Student: How can a nanobody grip a helical surface where small and nonpolar side chains lie among arginines and lysines? That is the problem posed by this site on 5-formyltetrahydrofolate cyclo-ligase from Bacillota.

The target sequence: MEKRDFIGKQALRNRYLGYRNSLSAGERKKKSERIWELLKQQEVFQSAQAVLVYMDYRSEVMTTGLVEELLAAGEKKVFAPRVCGMDIRFYEIGSMEDLIVGYQGIREPREDSQKLFSQKEEGEAKCLVLTPGAVFDRERGRMGYGKGFYDRFLAAFPGISSVALAFDCQIAKKIPVEAHDKRPDMIITETGVIGYDE

The starting nanobody: EVQLVESGGGLVQAGGFLRLSCELRGSTLSDYVMAWFRQAPGKEREFVAGMDKYAFYAEFVKGRFTISRDNAKSTVYLQMSSLKPEDTAIYFCARFDREVLEEELSESAYWGRGTQVTVSS

Computed backbone of the complex, before any changes:
């Protein structure tokens, strides 16, 4: 029954978020830096000309340092997300000062139609989105926080390459996946890469 | 036969405290996820707190509730503090198998009958 399935998903999501929340600040930082190292080794990252990257919130894999590195290098366009109603939209940023504290304390770019990510306006440029999530499995199943933001984004941009950033403690044996759930092409944890079956 | 028996509910004024208990009969607590859910009138049952090796909580808890266990008594507790009228609900104890992670998770769980918590303003 759908009601019972919903309850099971709540239990699963909260359980694995609890595991993530148990990481100390030092552990989280070290593991996040290892994840960044692994990401930089991937062809999908190296060839990307535009990187759409979430700003870390609470116990997520940290991204602030990665964004700072990308902006300082100046080799790739960097886009950050903003919650807009029921969806997320990504806006190009040039520095950390382009981010303001927004909904629930998450740093977000200002709305600016000239900075809005559009795959058409990026032309033939390769684009990569880095996604968060609550729970993953080794078949690249992904469970978000319950709002569907990234599932709808990936559905709207079906050609975009996607890499989820997660800690090992967020990897379950198997998670429930529905038809509208979107699998990232790759998941990177501090110990390795869960890739698309090649 | 596995059975879960909740107790400790009741009527309390806002700002008050309650300690809910859940005795697990016919099994031990180890190797399982033990959880508390609640259901207010006209609402869906929602997760409150759970534990296996670690305790974990719904965001609305915000440090007001603490889940704990006593393995010798096969009992799980929910210490509730700073109670609000919004916490009024039937509270259910559940046991989940750690290895059942599919859409059938709730069907494989064992549930108690629940204990009523009512918080007056």
């Amino acid at each position: 029954m759908e009601k019972r399935d919903f309850i099971g998903k709540q239990a699963l999501r909260n359980r694995y978020l609890g595991y993530r929340n148990s990481l100390s600040a030092g552990e989280r930082k070290k593991k996040s830096e290892r994840i960044w190292e692994l990401l930089k080794q991937q062809e999908v990252f190296q060839s990307a000309q535009a990187v759409l990257v979430y700003m870390d919130y609470r116990s997520e894999v940290m991204t602030t340092g990665l964004v700072e590195e990308l902006l300082a290098a100046g080799e790739k366009k960097v886009f950050a997300p903003r919650v807009c109603g029921m969806d997320i939209r990504f806006y190009e940023i040039g520095s950390m000062e382009d981010l303001i504290v927004g909904y629930q304390g998450i740093r977000e770019p200002r709305e600016d139609s000239q900075k809005l990510f559009s795959q058409k306006e990026e032309g033939e440029a390769k684009c990569l989105v880095l996604t968060p999530g609550a729970v993953f499995d080794r078949e690249r199943g992904r469970m978000g926080y319950g709002k569907g933001f990234y599932d709808r984004f990936l559905a709207a941009f079906p050609g975009i390459s996607s890499v989820a950033l997660a800690f090992d403690c967020q990897i379950a044996k198997k998670i429930p996946v529905e038809a509208h759930d979107k699998r990232p092409d790759m998941i990177i944890t501090e110990t390795g890469v869960i890739g698309y079956d090649e | 036969e596995v059975q879960l028996v909740e107790s400790g509910g009741g009527l309390v004024q806002a700002g008050g405290f309650l300690r809910l208990s859940c005795e697990l009969r016919g099994s031990t607590l180890s190797d399982y996820v033990m959880a508390w859910f609640r259901q207010a009138p006209g609402k869906e049952r929602e997760f409150v707190a759970g534990m296996d090796k670690y305790a974990f909580y719904a965001e609305f808890v915000k440090g007001r509730f603490t889940i704990s266990r006593d393995n010798a008594k096969s009992t799980v507790y929910l210490q509730m503090s700073s109670l609000k009228p919004e916490d009024t609900a039937i509270y259910f104890c559940a046991r989940f198998d750690r290895e059942v992670l599919e859409e059938e998770l709730s069907e494989s769980a064992y549930w108690g009958r629940g204990t009523q918590v009512t918080v007056s303003s």

Tutor: It must cover the nonpolar patches while accommodating charges that are costly to strip of water. All structures and effects on binding here are model predictions, not laboratory measurements. Numbering runs sequentially along each chain rather than following an antibody scheme. Each step mutates the nanobody and is compared with the baseline, the best design so far.

Student: Step one changes Phe56 to Thr and Tyr57 to Asn in CDR2. Phe56 rests against the target's Asn14 and Arg15, while Tyr57 grazes Asn14. What happens?

Tutor: Predicted binding is greatly reduced, and no reliable pose emerges. Losing the rings probably removes useful packing, though their separate roles are unclear.

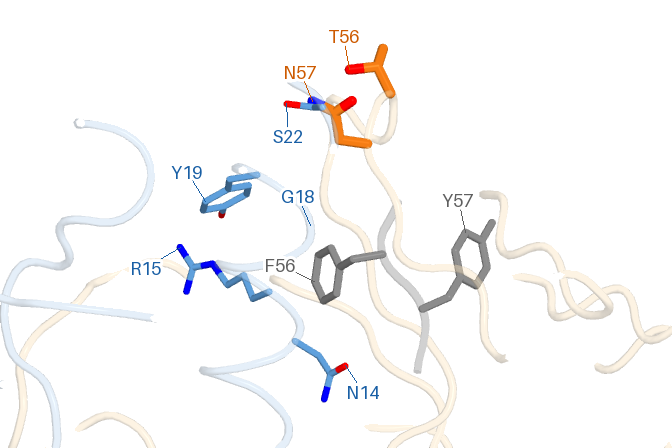
Phe56 to Thr and Tyr57 to Asn on the earlier pose near target Asn14 and Arg15, with old side chains gray, new ones orange and target residues blue. Here and below, any dashes link polar atoms that lie close in one sampled model; the text goes by what most predictions agree on, which may be fewer bonds.

Student: What about Val33 to Asn in CDR1 with Glu102 to Gly in CDR3? The originals lie against the target's Arg15 and Lys174, respectively.

Tutor: The pair is predicted to be very harmful, leaving the placement uncertain. Either a polar replacement for valine or a looser loop missing its acid could be responsible.

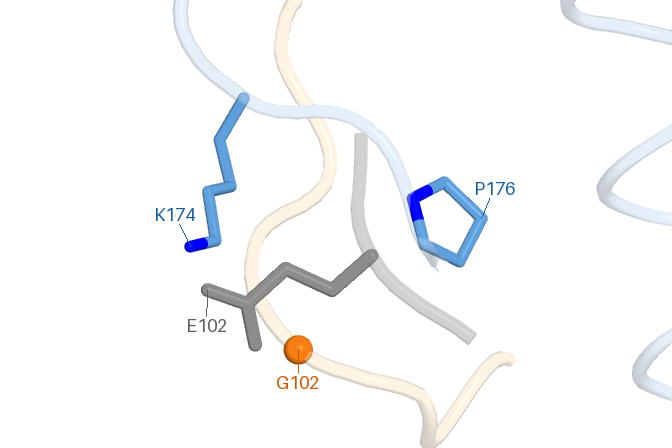
Glu102 to Gly, with target Lys174 and Pro176.

Student: Next come Val33 to Ile and CDR3's Arg98 to Gly. Both originals touch the target's Arg15, and Arg98 also makes a backbone hydrogen bond with it, despite their like charges.

Tutor: This is predicted to diminish binding sharply, with no dependable pose. Isoleucine might crowd the site, or glycine might cost more in packing than it relieves in repulsion.

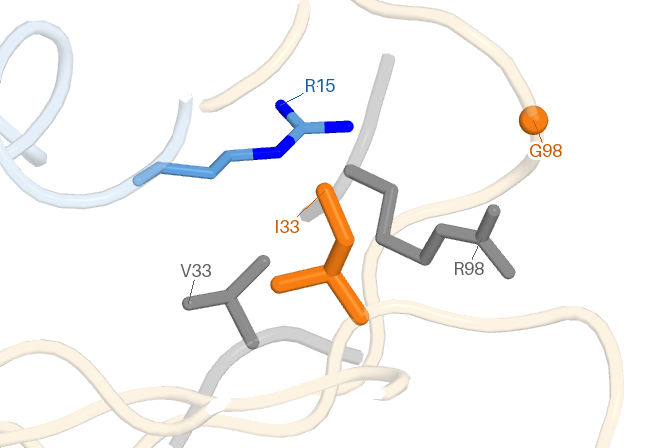
Val33 to Ile and Arg98 to Gly beside target Arg15.

Student: And Phe56 to Gln alone, replacing the ring that covers the target's Asn14 and Arg15?

Tutor: Predicted binding falls steeply, and the nanobody has no clear placement. This isolates position 56. An aromatic face can lie against an amide or an arginine, and glutamine presumably offers too little such surface.

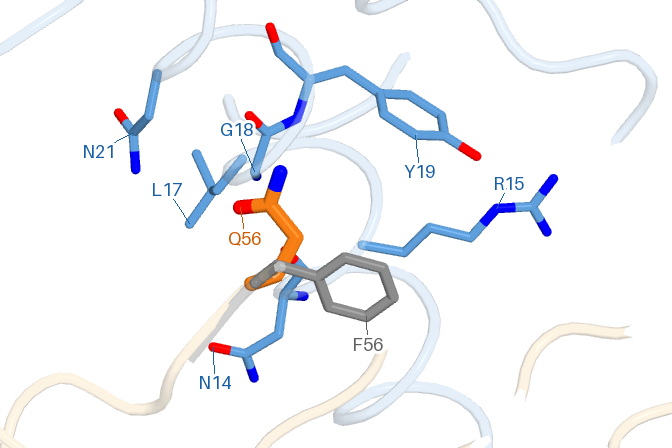
Phe56 to Gln, overlaid on the earlier pose near target Asn14 and Arg15.

Student: How does Phe56 to Lys fare against those same target residues?

Tutor: It too is predicted to be very harmful, without a trustworthy pose. Besides removing the ring, it may bring positive charge too close to the target's Arg15.

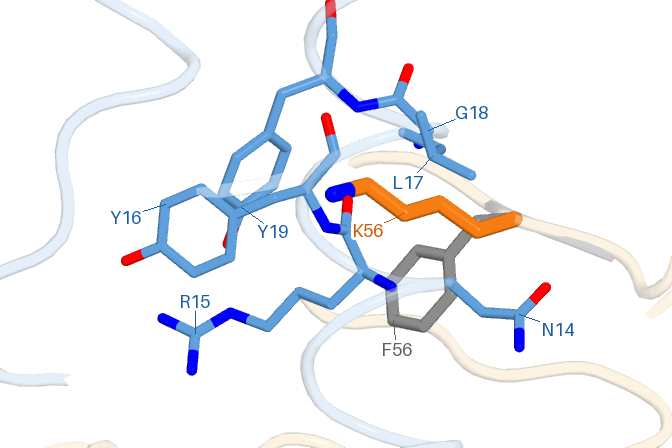
Phe56 to Lys, overlaid on the earlier pose near target Asn14 and Arg15.

Student: Now Phe56 to Leu, at that same patch, comes with Glu107 to Asp. In CDR3, Glu107 forms a salt bridge with the target's Arg4.

Tutor: Predicted binding is much reduced, and the pose is unresolved. Leucine may be a poor substitute for a flat ring, but the shorter acid could also fall short of its partner.

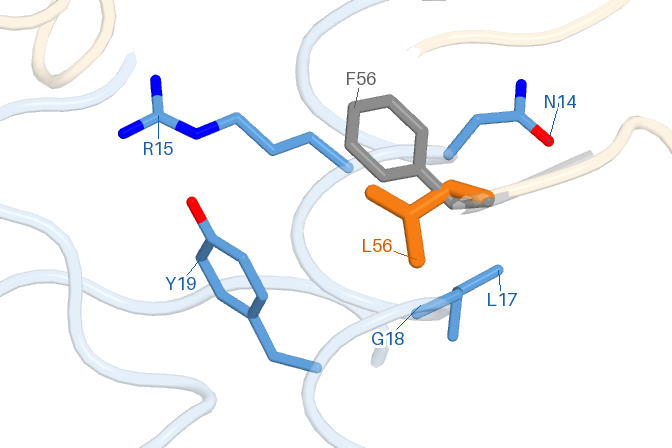
Phe56 to Leu on the earlier pose, with target Asn14 and Arg15.

Student: What of Arg98 to Lys, where arginine packs and hydrogen-bonds with the target's Arg15?

Tutor: Predicted binding is essentially unchanged. Lysine keeps the packing but not the hydrogen bond, and the nanobody's Ser106 loses its bond to the target's Arg4 backbone. A long, flexible side chain seems sufficient. The baseline stays the starting design.

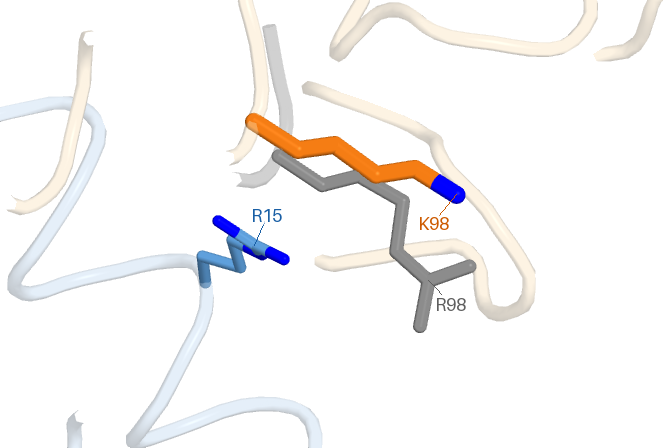
Arg98 to Lys beside target Arg15.

Student: In CDR2, Tyr54 leans on the target's Tyr19. What does Tyr54 to Val do?

Tutor: It is predicted to boost binding greatly and becomes the baseline. Valine still meets Tyr19, while the nanobody's Ser106 loses its hydrogen bond to the target's Arg4. Those contacts don't explain the gain; perhaps a compact nonpolar group sits more easily against the helix.

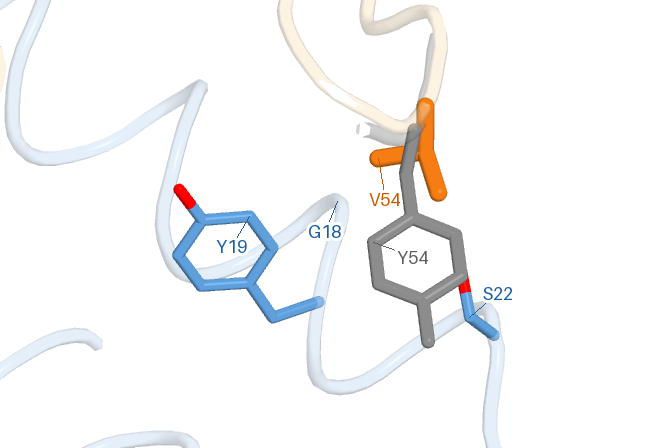
Tyr54 to Val, with target Gly18, Tyr19 and Ser22.

Student: Then come Glu59 to Gln in CDR2 and Leu101 to Phe in CDR3. Glu59 forms a salt bridge with the target's Arg58, and Leu101 just brushes its Lys174.

Tutor: Together they are predicted to diminish binding severely. The pose shifts: Gln59 only skims the target's Gln10, and Phe101 meets its Phe6 and Ile7. The nanobody's Glu102 gains contacts with target Leu12, Arg15 and Tyr16, but its Val33 and Trp111 leave target Arg15 and Ile7. The new contacts apparently cannot repay the lost packing and salt bridge.

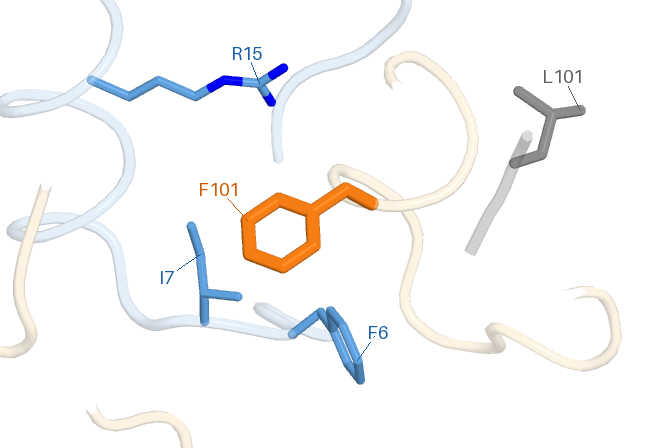
Leu101 to Phe near target Phe6, Ile7 and Arg15, with the old binder laid onto the new pose.

Student: How about Phe56 to Asn with CDR3's Leu105 to Arg? Phe56 covers the target's Asn14 and Arg15, and Leu105 sits on its Gly8.

Tutor: Predicted binding drops heavily, with no convincing pose. Losing the ring might suffice, though a long cation may also fit badly over glycine on this basic surface.

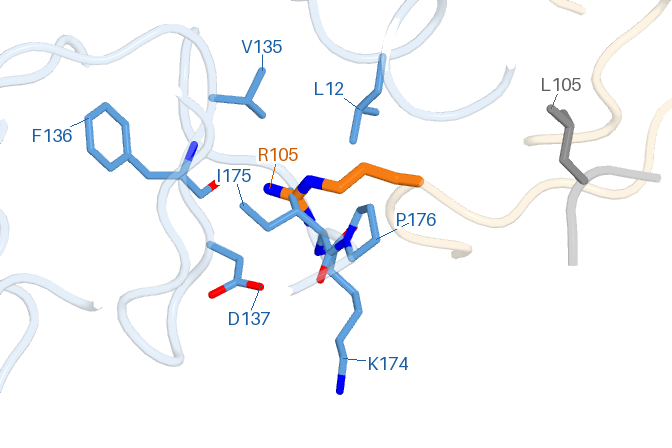
Leu105 to Arg on the earlier pose, with target Leu12, Lys174 and Pro176.

Student: And Phe56 to Leu with Tyr57 to Gly? Both rings reach the target's Asn14, Tyr57 only lightly.

Tutor: That is predicted to be very harmful, and the placement is again uncertain. Glycine may loosen the backbone, but the result also fits a need for the ring at 56.

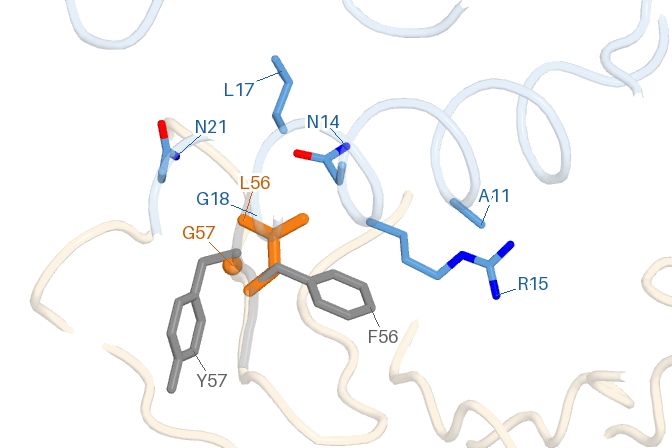
Phe56 to Leu and Tyr57 to Gly on the earlier pose, near target Ala11, Asn14 and Arg15.

Student: In CDR3, neither Phe96 nor Ser106 holds a consistent target contact in this baseline. What follows from Phe96 to Trp with Ser106 to Asp?

Tutor: Predicted binding is improved, and both are carried forward. Trp96 packs against the target's Ala11, and Asp106 forms a salt bridge with its Arg4. The larger ring may fill space over the small alanine while the acid complements the charge, but neither can be credited alone.

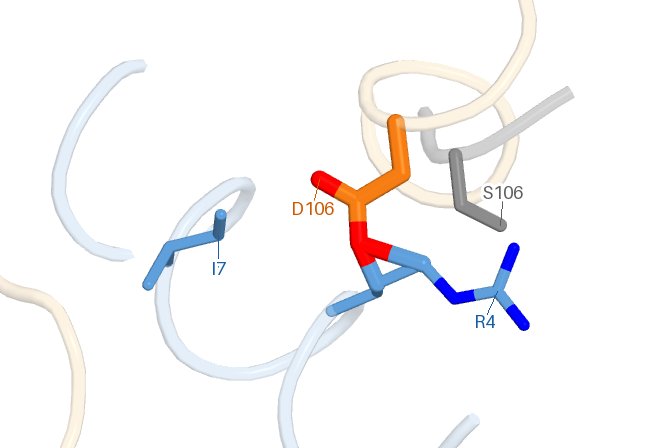
Ser106 to Asp, with target Arg4 and Ile7.

Student: Val54 lies against the target's Tyr19. What about Val54 to Thr?

Tutor: It is predicted to diminish binding, so valine stays. Threonine has nearly the same shape and still touches Tyr19, but swaps a methyl for a hydroxyl. The spot seems to prefer a side chain that is both small and nonpolar.

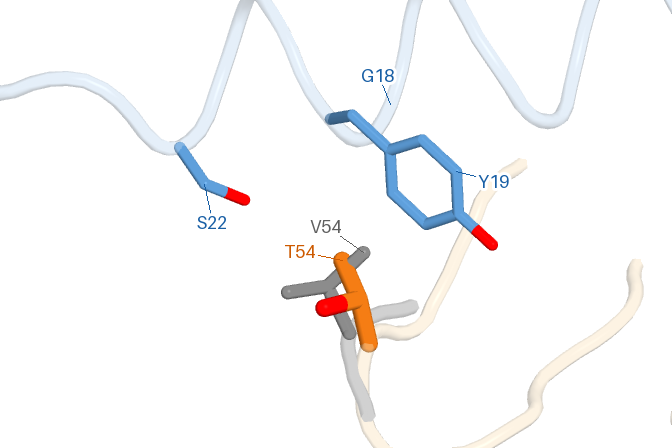
Val54 to Thr, with target Gly18, Tyr19 and Ser22.

Student: Consider Asp52 to Val with Tyr57 to Lys, both in CDR2. Asp52 packs and hydrogen-bonds with the target's Tyr19, while Tyr57 skims its Asn14.

Tutor: Predicted binding is drastically reduced, with no credible pose. Valine's side chain cannot hydrogen-bond, and the pair makes the loop more positive near the target's Arg15. Either could matter.

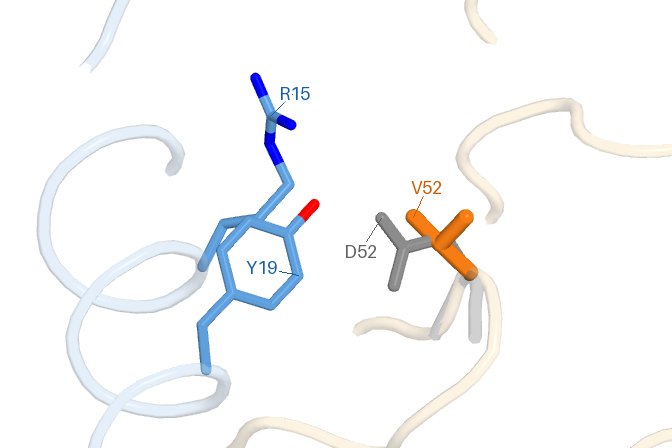
Asp52 to Val on the earlier pose, with target Arg15 and Tyr19.

Student: By now Arg98 makes only glancing contact with the target's Arg15 and Tyr19. What does Arg98 to Trp do?

Tutor: It is predicted to be harmful and is not kept. Tryptophan packs against Arg15, but the nanobody's Glu99 loses a salt bridge to the target's Lys173. The rigid ring may disturb the loop in a way flexible lysine did not.

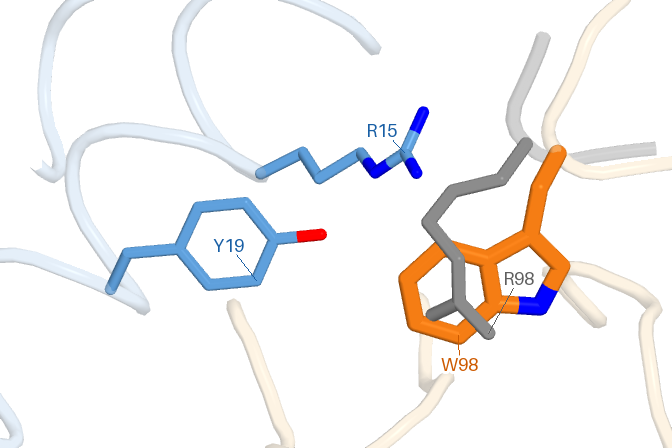
Arg98 to Trp, with target Arg15 and Tyr19.

Student: Leu101 currently rests against the target's Lys174. And Leu101 to Asp?

Tutor: That is predicted to be helpful and becomes the baseline. Asp101 forms a salt bridge with Lys174, probably suiting its charged tip better than leucine could.

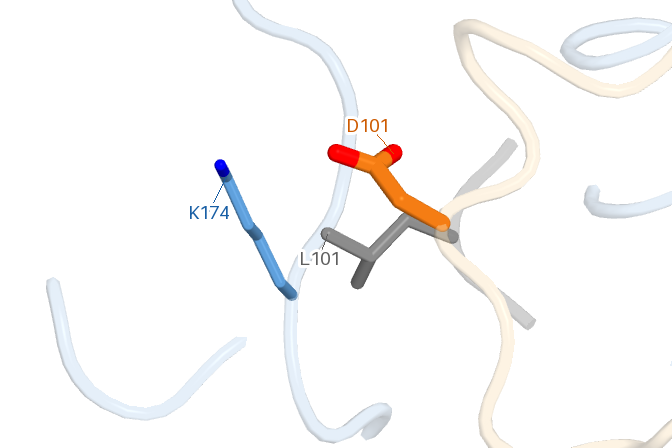
Leu101 to Asp beside target Lys174.

Student: Which design comes out best overall?

Tutor: The one carrying Tyr54 to Val, Phe96 to Trp, Leu101 to Asp and Ser106 to Asp. Its predicted binding is greatly improved over the start, and its interface is modelled with confidence.

Its sequence: EVQLVESGGGLVQAGGFLRLSCELRGSTLSDYVMAWFRQAPGKEREFVAGMDKVAFYAEFVKGRFTISRDNAKSTVYLQMSSLKPEDTAIYFCARWDREVDEEELDESAYWGRGTQVTVSS

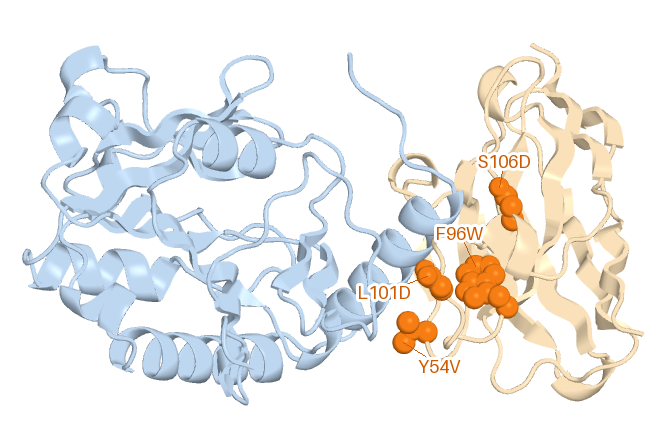
The whole final complex, with the target pale blue, the binder pale orange and side chains that differ from the start as orange spheres.

Student: So what does this target want from a binder?

Tutor: The predictions favor nonpolar cover along the helices. Phe56 over the target's Asn14 and Arg15 has the strongest support, alongside small, nonpolar Val54 against its Gly18 and Tyr19. Trp96 covers target Ala11, Leu105 covers Gly8, and Val33 meets Arg15. The framework contributes too, with Phe37, Arg45 and Trp111 on target Ile7, and Phe47 on Gln10, Ala11 and Asn14, though these were never varied.

Around that core, the predictions favor acids facing the target's bases: Asp101 with Lys174, Glu59 with Arg58 and Glu102 with Arg15. Only the first is supported by a single mutation. In the final model, the nanobody's Glu46 pairs with target Arg4 in place of Asp106, so that partnership is less settled. Asp52 supplies a hydrogen bond to target Tyr19.

The predictions argue against giving up the ring at binder position 56, placing tyrosine or threonine at 54, or replacing the flexible side chain at 98 with tryptophan.